# Pairing strands with a Phytophthora protein

The surface covered by the binder was largely β-sheet, with open strand edges and hydrophobic side chains between them. It belonged to an endonuclease/exonuclease/phosphatase domain-containing protein from Phytophthora, and the binder was a 73-residue minibinder.

Target sequence: MRYASLLATALTVAALDETLGASCHVTPLLKVMSFNLRTSIANDPCPSGCWEQRKWRTKQLVEKYQPDLIGTQEGAPDQIQFFQDQLLFASTGDCAGDCQWNERNSIFYKADRWELLETSTFALVLFIS

Starting binder: MQVAIATLRNRDGYTVTLTTTYDPKDKDKDKDKDKDKDIVGAARDGAGAEIYEAELRPDNPQWTPKRRRRLNV

Backbone model:
Amino acid sequence: MRYASLLATALTVAALDETLGASCHVTPLLKVMSFNLRTSIANDPCPSGCWEQRKWRTKQLVEKYQPDLIGTQEGAPDQIQFFQDQLLFASTGDCAGDCQWNERNSIFYKADRWELLETSTFALVLFIS
Amino acid sequence: MQVAIATLRNRDGYTVTLTTTYDPKDKDKDKDKDKDKDIVGAARDGAGAEIYEAELRPDNPQWTPKRRRRLNV
């Protein structure tokens, strides 16, 4: 009877899919971190606010959560370099407009896992009348 | 407001467009500076990261993060 065969098949597949979670959707989970770095150019005081101390906590945080992609704000060139050198991210994004304070938004990704297809950086001035 | 946009494709063929924005008027940057100049950076930067998780779906033109979590350092 199909009933016995269906029960065994449904029990195996449905139980594995729903009970064990082993065959739960193989859809990759994307983890994105948004991180305002607080520019090093602001010269926040040590030991609690300076980038020289905060960068190690930043590294620990990124390594703990293992994001696939990171969007950052307020990055200075030394902070971008730190992500490249110490966390081994590739990056895109540059300062835009008059490049005030040499700060930029950046997007970091692992180049061995992701291919950059397109990138753009711009300053948007909002005019609402 | 500064905007950076990247379109990335992973090895499995999923394509993601990520936008990160920074509005200097957003969240009252002057309030953070007035709060305590001695410790402004430590308090603000300790809460400056957020994690978003979403399922990559090949034919979903609209995805919504399934989870948002503020991280303290």
């Amino acid at each position: 009877m199909r009933y016995a065969s269906l029960l065994a098949t449904a029990l195996t597949v449905a139980a594995l899919d729903e009970t064990l979670g082993a065959s739960c959707h193989v859809t990759p989970l994307l983890k994105v971190m948004s991180f305002n770095l607080r520019t090093s150019i602001a010269n926040d005081p040590c030991p609690s606010g300076c980038w020289e101390q905060r960068k190690w906590r930043t590294k620990q945080l990124v390594e703990k959560y293992q994001p696939d992609l990171i969007g950052t704000q307020e990055g200075a060139p030394d902070q971008i370099q730190f992500f490249q050198d110490q966390l081994l991210f590739a990056s895109t994004g540059d300062c835009a407009g008059d490049c005030q304070w040499n700060e930029r938004n950046s997007i970091f990704y692992k180049a061995d896992r992701w291919e950059l297809l397109e990138t753009s950086t711009f300053a948007l001035v909002l005019f609402i009348s | 407001m500064q905007v950076a946009i990247a379109t990335l494709r992973n090895r499995d063929g999923y394509t993601v467009t990520l936008t990160t924005t920074y509005d200097p008027k957003d969240k009252d940057k002057d309030k953070d500076k007035d709060k305590d100049k001695d410790i402004v950076g430590a308090a603000r930067d300790g809460a400056g990261a957020e994690i978003y998780e979403a399922e990559l779906r090949p034919d979903n033109p609209q995805w919504t993060p399934k989870r948002r979590r503020r991280l303290n350092v």

All structures and binding changes described here were computed, and none was measured at the bench.

The binder's first strand paired with the target's backbone from Arg113 to Leu124, and its fourth strand with the stretch from Pro28 to Ser34. The second strand lay across the target's Leu30, Val32, Leu69 and Ile107. Every swap was made in the binder, and each variant was built on the best design so far and compared with it.

## The first strand and the loops

Phenylalanine in place of Gln2, with valine in place of Thr7, did essentially nothing to predicted binding. The ring reached the target's Ala123 but gave up glutamine's hydrogen bond to the target's Ala96, perhaps an even trade. Valine, branched like threonine, preserved the strand pairing.

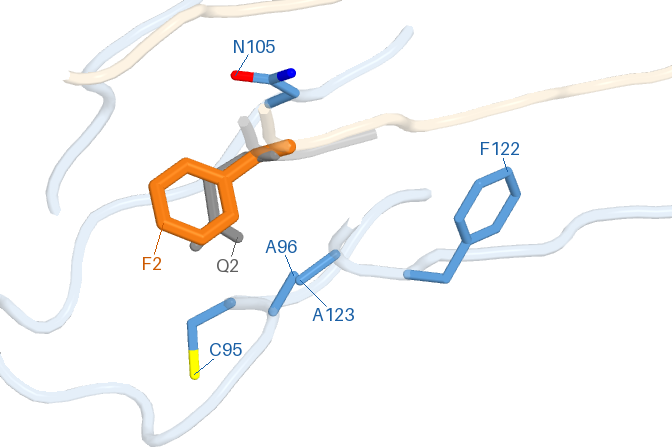
Phenylalanine in place of Gln2 near the target's Ala96 and Ala123, with the old side chain gray, the new one orange and target residues blue. Throughout, dashed lines are the polar contacts of just the one model drawn; only those that persist from model to model count as bonds in the text.

Glutamine in place of Asp45 and lysine in place of Glu53 gave a binder predicted to be as tight as before. Gln45 only grazed the target's Gly49. Position 53 rested against the target's Lys31 with either charge, suggesting that charge mattered little there.

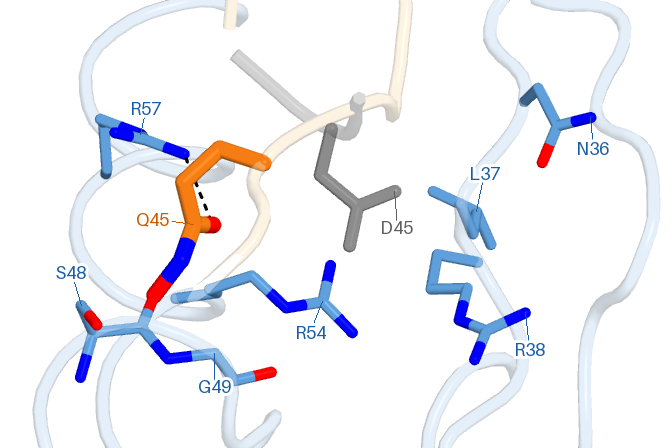
Glutamine in place of Asp45, with the target's Arg38, Ser48 and Gly49.

Following the swap to serine in place of Asp38, the binder was expected to hold the target about as strongly. Neither side chain made a lasting contact, although the binder's Trp63 now met the target's Leu30.

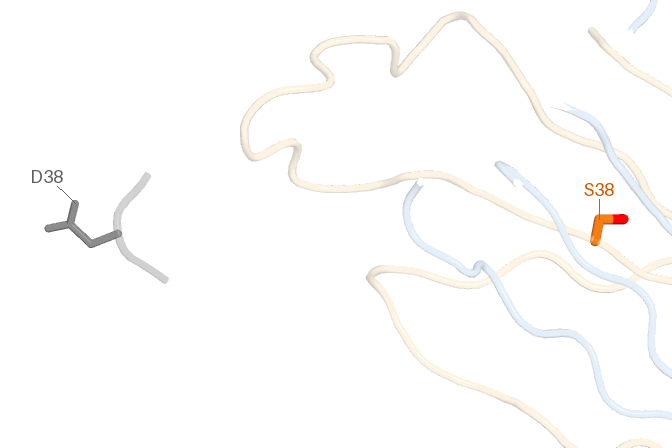
Serine in place of Asp38, with the old binder laid onto the new pose and no target residue close enough to draw.

## The first turn and the strand edges

With valine in place of both Asn10 and Tyr14, the modelled complex was far looser. Asn10 had leaned on the target's Trp114, and Tyr14 on its Pro28. The variant could not be placed reliably on the target, so there were no new contacts to explain the loss.

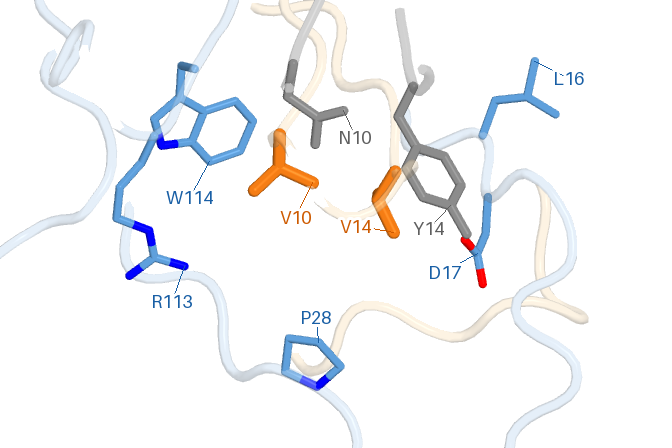
Valine in place of Asn10 and Tyr14, with the target's Pro28, Arg113 and Trp114.

Methionine in place of Asn10, with isoleucine in place of Val73, reduced predicted binding. Methionine still touched the target's Trp114, while isoleucine kept the target's Leu61 and added Phe35. These contacts did not explain the decline, though asparagine may have better suited the adjoining turn.

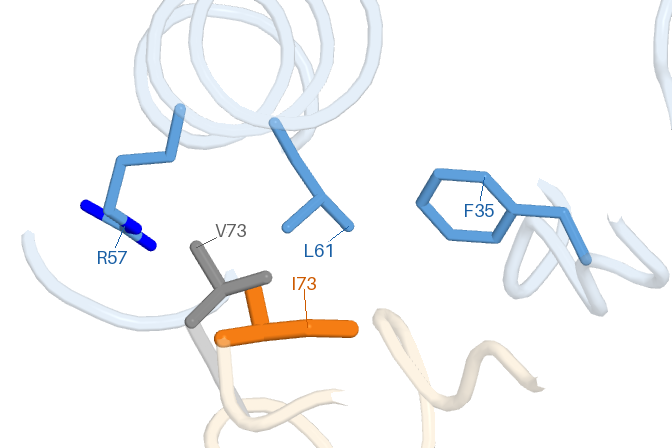
Isoleucine in place of Val73, with the target's Phe35, Arg57 and Leu61.

The variant with valine in place of Ile5 and glycine in place of Ala49 was computed to bind about as tightly as the best design so far. Valine retained the backbone bonds and the contact with the target's Phe122. Glycine largely let go of the target's Phe35, while the binder's Leu71 picked up the target's Met33.

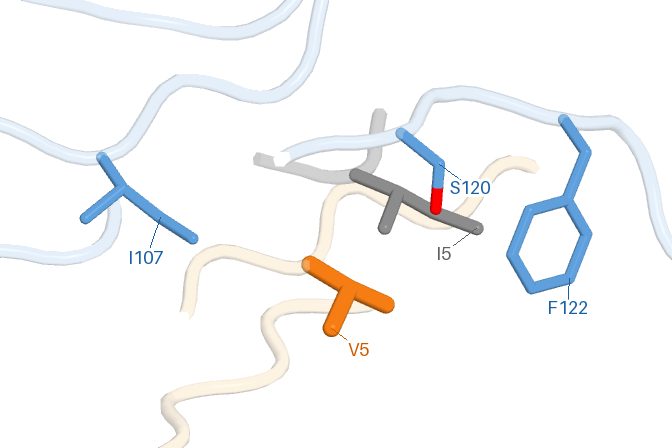
Valine in place of Ile5, with the target's Ile107, Ser120 and Phe122.

## The fourth strand and the surrounding loops

With serine in place of Gly48, the binder was predicted to bind more strongly, and this swap was carried forward. Glycine had only brushed the target's Ser34, Phe35 and Asn36. Serine formed a backbone hydrogen bond with Asn36, extending the fourth strand's pairing, probably because a less flexible residue holds a strand's shape more readily.

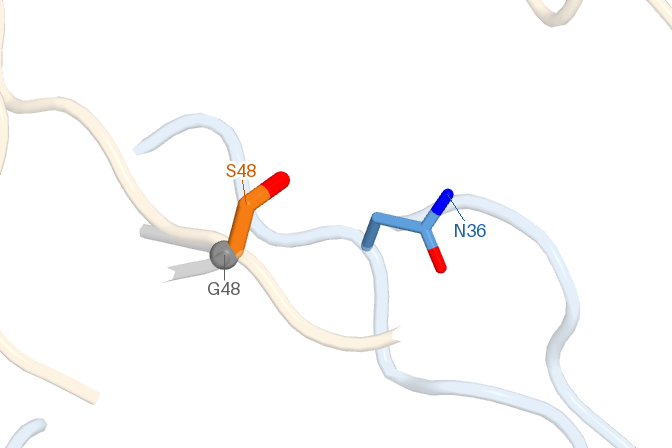
Serine in place of Gly48, beside the target's Asn36.

The complex bearing histidine in place of Arg11 and isoleucine in place of Lys29 was likely no different in predicted strength. Histidine stayed against the target's Arg113, exchanging a backbone bond there for a hydrogen bond to the backbone of the target's Asp112. Position 29 had no persistent partner in this comparison.

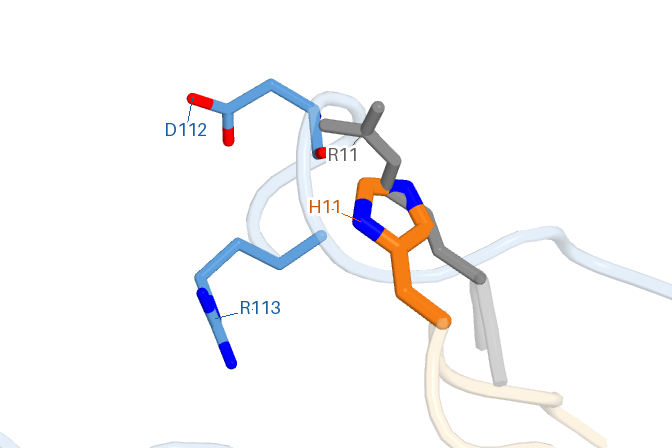
Histidine in place of Arg11, with the target's Asp112 and Arg113.

Alanine in place of Asp38, with phenylalanine in place of Arg70, lowered predicted binding. Alanine reached the target's Gln73, while position 70 stayed clear. The binder also shifted, and its Ser48 paired with the target's Leu30 instead of Asn36. The lost strand register plausibly explained the decline, but neither swap could be singled out.

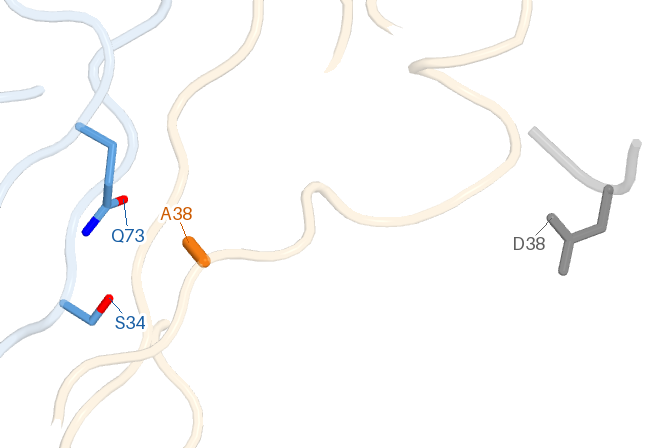
Alanine in place of Asp38, with the target's Ser34 and Gln73 and the old binder laid onto the new pose.

Aspartate in place of both Asn10 and Ser48 made a looser binder in the model. The contact with the target's Trp114 and the backbone bond to its Asn36 survived, but the binder's Val73 left the target's Phe35. Partly burying new charges may have been costly.

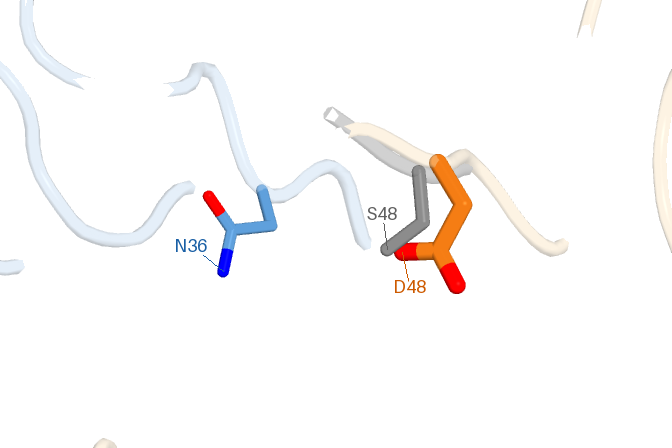
Aspartate in place of Ser48, beside the target's Asn36.

After leucine went in place of Asp38 and serine in place of Arg44, predicted binding was stronger, and both swaps were kept. Leucine only skimmed the target's Leu30. Arginine had made little contact, whereas Ser44 hydrogen-bonded through its backbone to the target's Asn36. The binder's Thr20 gained a bond to the target's Thr72 backbone and its Val40 met the target's Ser34, although its Tyr22 lost a bond to the target's Glu74. A closer overall fit may have been responsible.

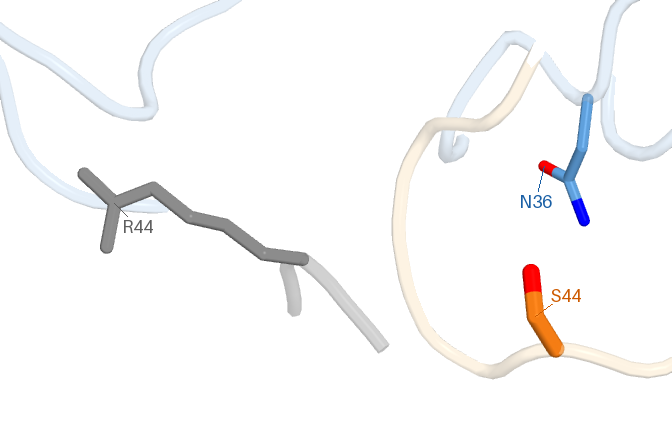
Serine in place of Arg44, beside the target's Asn36, with the old binder laid onto the new pose.

The modelled complex with arginine in place of Gln62 and threonine in place of Arg70 was likely tighter, and this became the best design so far. Neither position engaged the target before or after. The binder's Gln2 regained its bond to the target's Ala96 backbone, but the contacts gave no direct explanation.

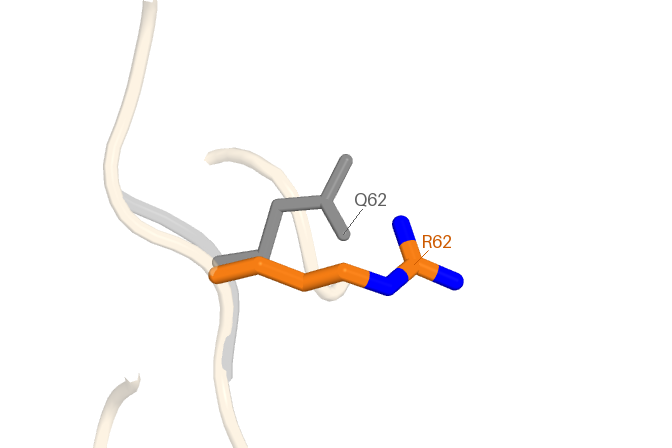
Arginine in place of Gln62, with no target residue close enough to draw.

## The first three strands

Valine in place of Gln2, with tryptophan in place of Thr7, sharply reduced predicted binding. Valine could not supply the side-chain bond to the target's Ala96, and tryptophan lay against the target's Glu118 instead of Leu117. The binder's Ile5 also slipped off the target's Phe122. Since Gln2 had been replaced earlier without harm, the bulky indole was the likelier cause, though it was never tested alone.

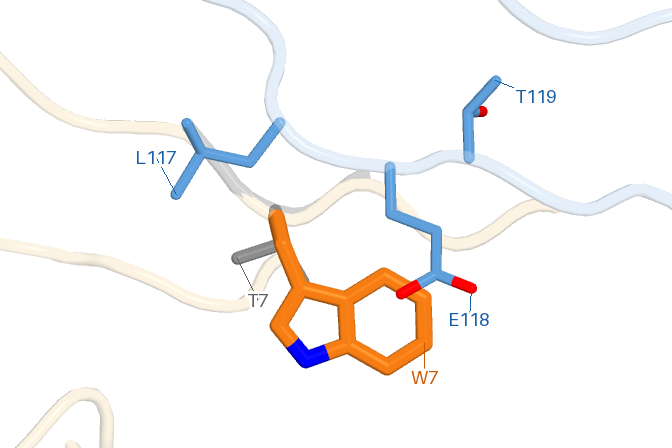
Tryptophan in place of Thr7, with the target's Leu117, Glu118 and Thr119.

Isoleucine in place of Val3 and alanine in place of Gly41 yielded a far looser binder by prediction. Isoleucine kept the target's Phe122 and added Leu124. Where glycine had made only glancing contact, alanine formed a backbone bond to the target's Ser34. These apparent gains left the loss unexplained.

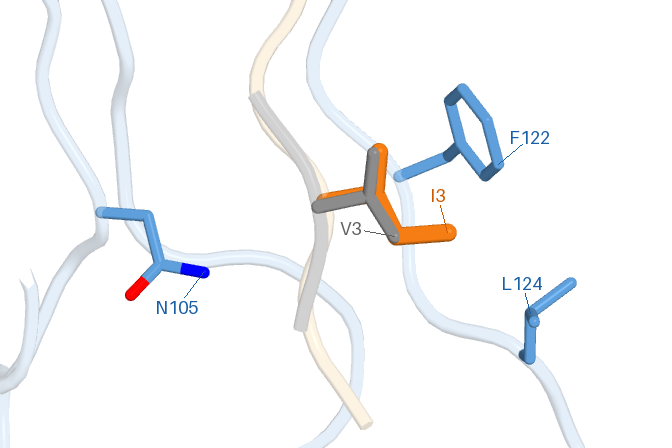
Isoleucine in place of Val3, with the target's Asn105, Phe122 and Leu124.

With aspartate in place of Asn10 and arginine in place of Tyr22, the binder was expected to bind much more weakly. Aspartate remained against the target's Trp114. Arginine made a salt bridge with the target's Glu74, tyrosine's hydrogen-bond partner, but lost the ring's contact with the target's Gln73. Binder residues 53 to 55 also shed contacts. Every variant altering Asn10 had fared worse, so arginine was not necessarily at fault.

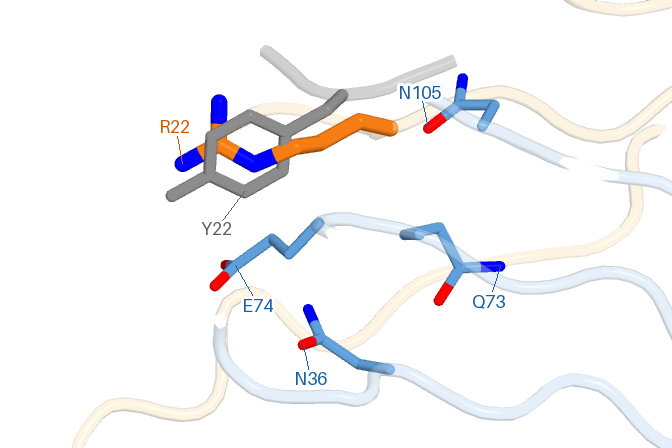
Arginine in place of Tyr22, with the target's Gln73 and Glu74.

The complex with leucine in place of Ala6 was predicted to be far looser. Alanine had sat against the target's Ile107, and leucine additionally reached Thr92 and Leu116. Meanwhile the binder's Gln2, Ala4 and Thr20 lost contacts with the target's Ala96, Asn105 and Gly71, respectively. As a lone swap, this suggested that leucine overfilled a small space and displaced its neighbours.

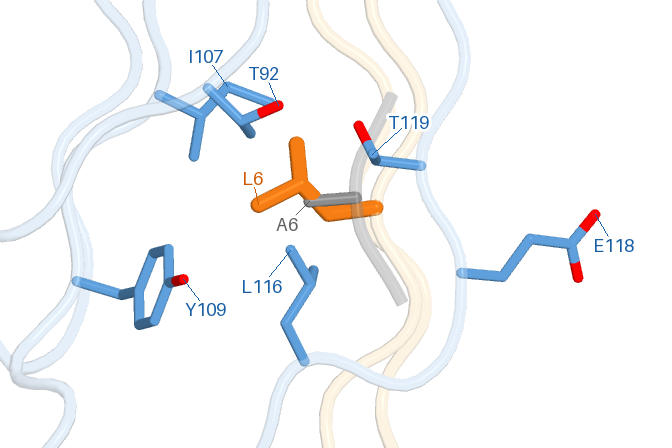
Leucine in place of Ala6, with the target's Thr92, Ile107 and Leu116.

Valine in place of Thr7, with proline in place of Ala42, weakened predicted binding. Valine kept the strand pairing, and proline touched the target's Asn36 and Gln73 as alanine had, but the binder's Gln2 and Val73 lost hydrogen bonds. Valine had been tolerated in an earlier pair, so suspicion fell on proline, which restricts the backbone and lacks an amide hydrogen.

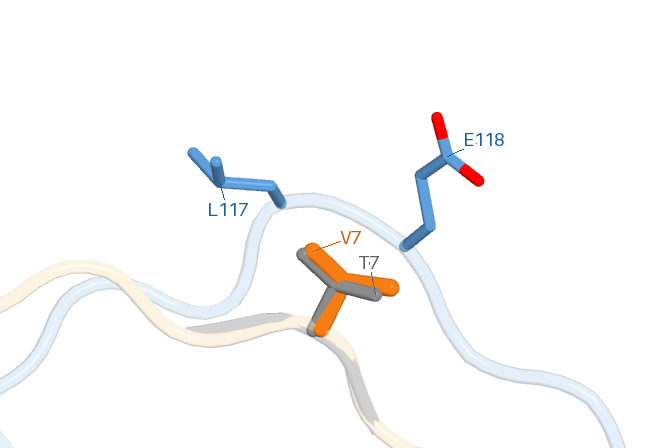
Valine in place of Thr7, with the target's Leu117 and Glu118.

Isoleucine in place of Thr15 and leucine in place of Gly41 produced a much looser binder in the model. Isoleucine pressed more fully against the target's Leu117, and leucine met its Val32, Ser34 and Gly71. However, the binder's Val40 and Ala42 lost their contacts. Together with the Ala41 variant, this hinted that position 41 had little room for a side chain.

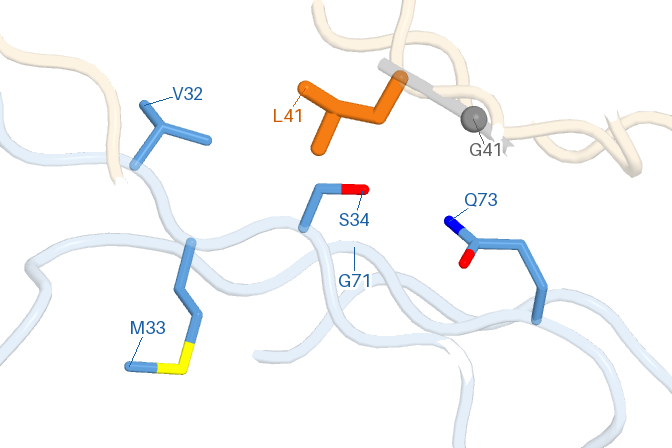
Leucine in place of Gly41, with the target's Val32, Ser34 and Gly71.

## The interface as a whole

The best design overall carried Leu38, Ser44, Ser48, Arg62 and Thr70. It was predicted to bind far better than the starting binder, with a confidently modelled interface.

Final binder: MQVAIATLRNRDGYTVTLTTTYDPKDKDKDKDKDKDKLIVGAASDGASAEIYEAELRPDNPRWTPKRRRTLNV

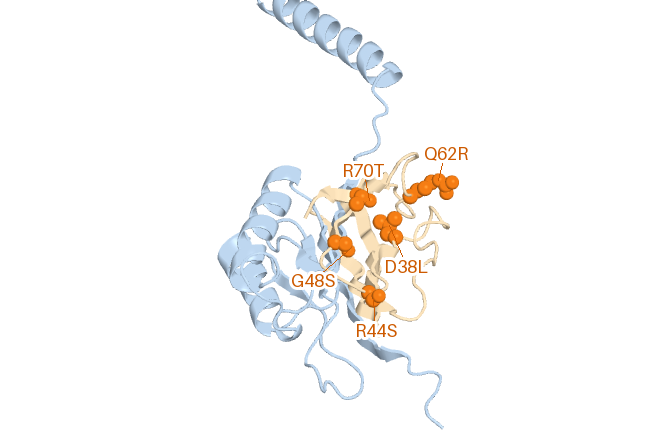
The final complex, with the target pale blue, the binder pale orange and side chains that differ from the start as orange spheres.

The predictions favored backbone pairing along both target edges, with binder Ser48 extending it to the target's Asn36. Between those edges, the binder's hydrophobic Val3 and Ile5 covered the target's Phe122, while its Leu8, Val16 and Leu18 covered the patch around the target's Leu69, Ile107 and Trp114. Binder Thr20 and Tyr22 supplied hydroxyls to the target's Gln73 and Glu74, although several of these anchors were never varied.

The clearest preference was for a small side chain at binder position 6. Paired swaps more tentatively favored glycine at 41, asparagine at 10, alanine over proline at 42, and a compact branched residue at 7. What the predictions discouraged was added bulk where the surfaces already met closely, and changes that shifted the strand register, even when the new side chain itself touched more of the target.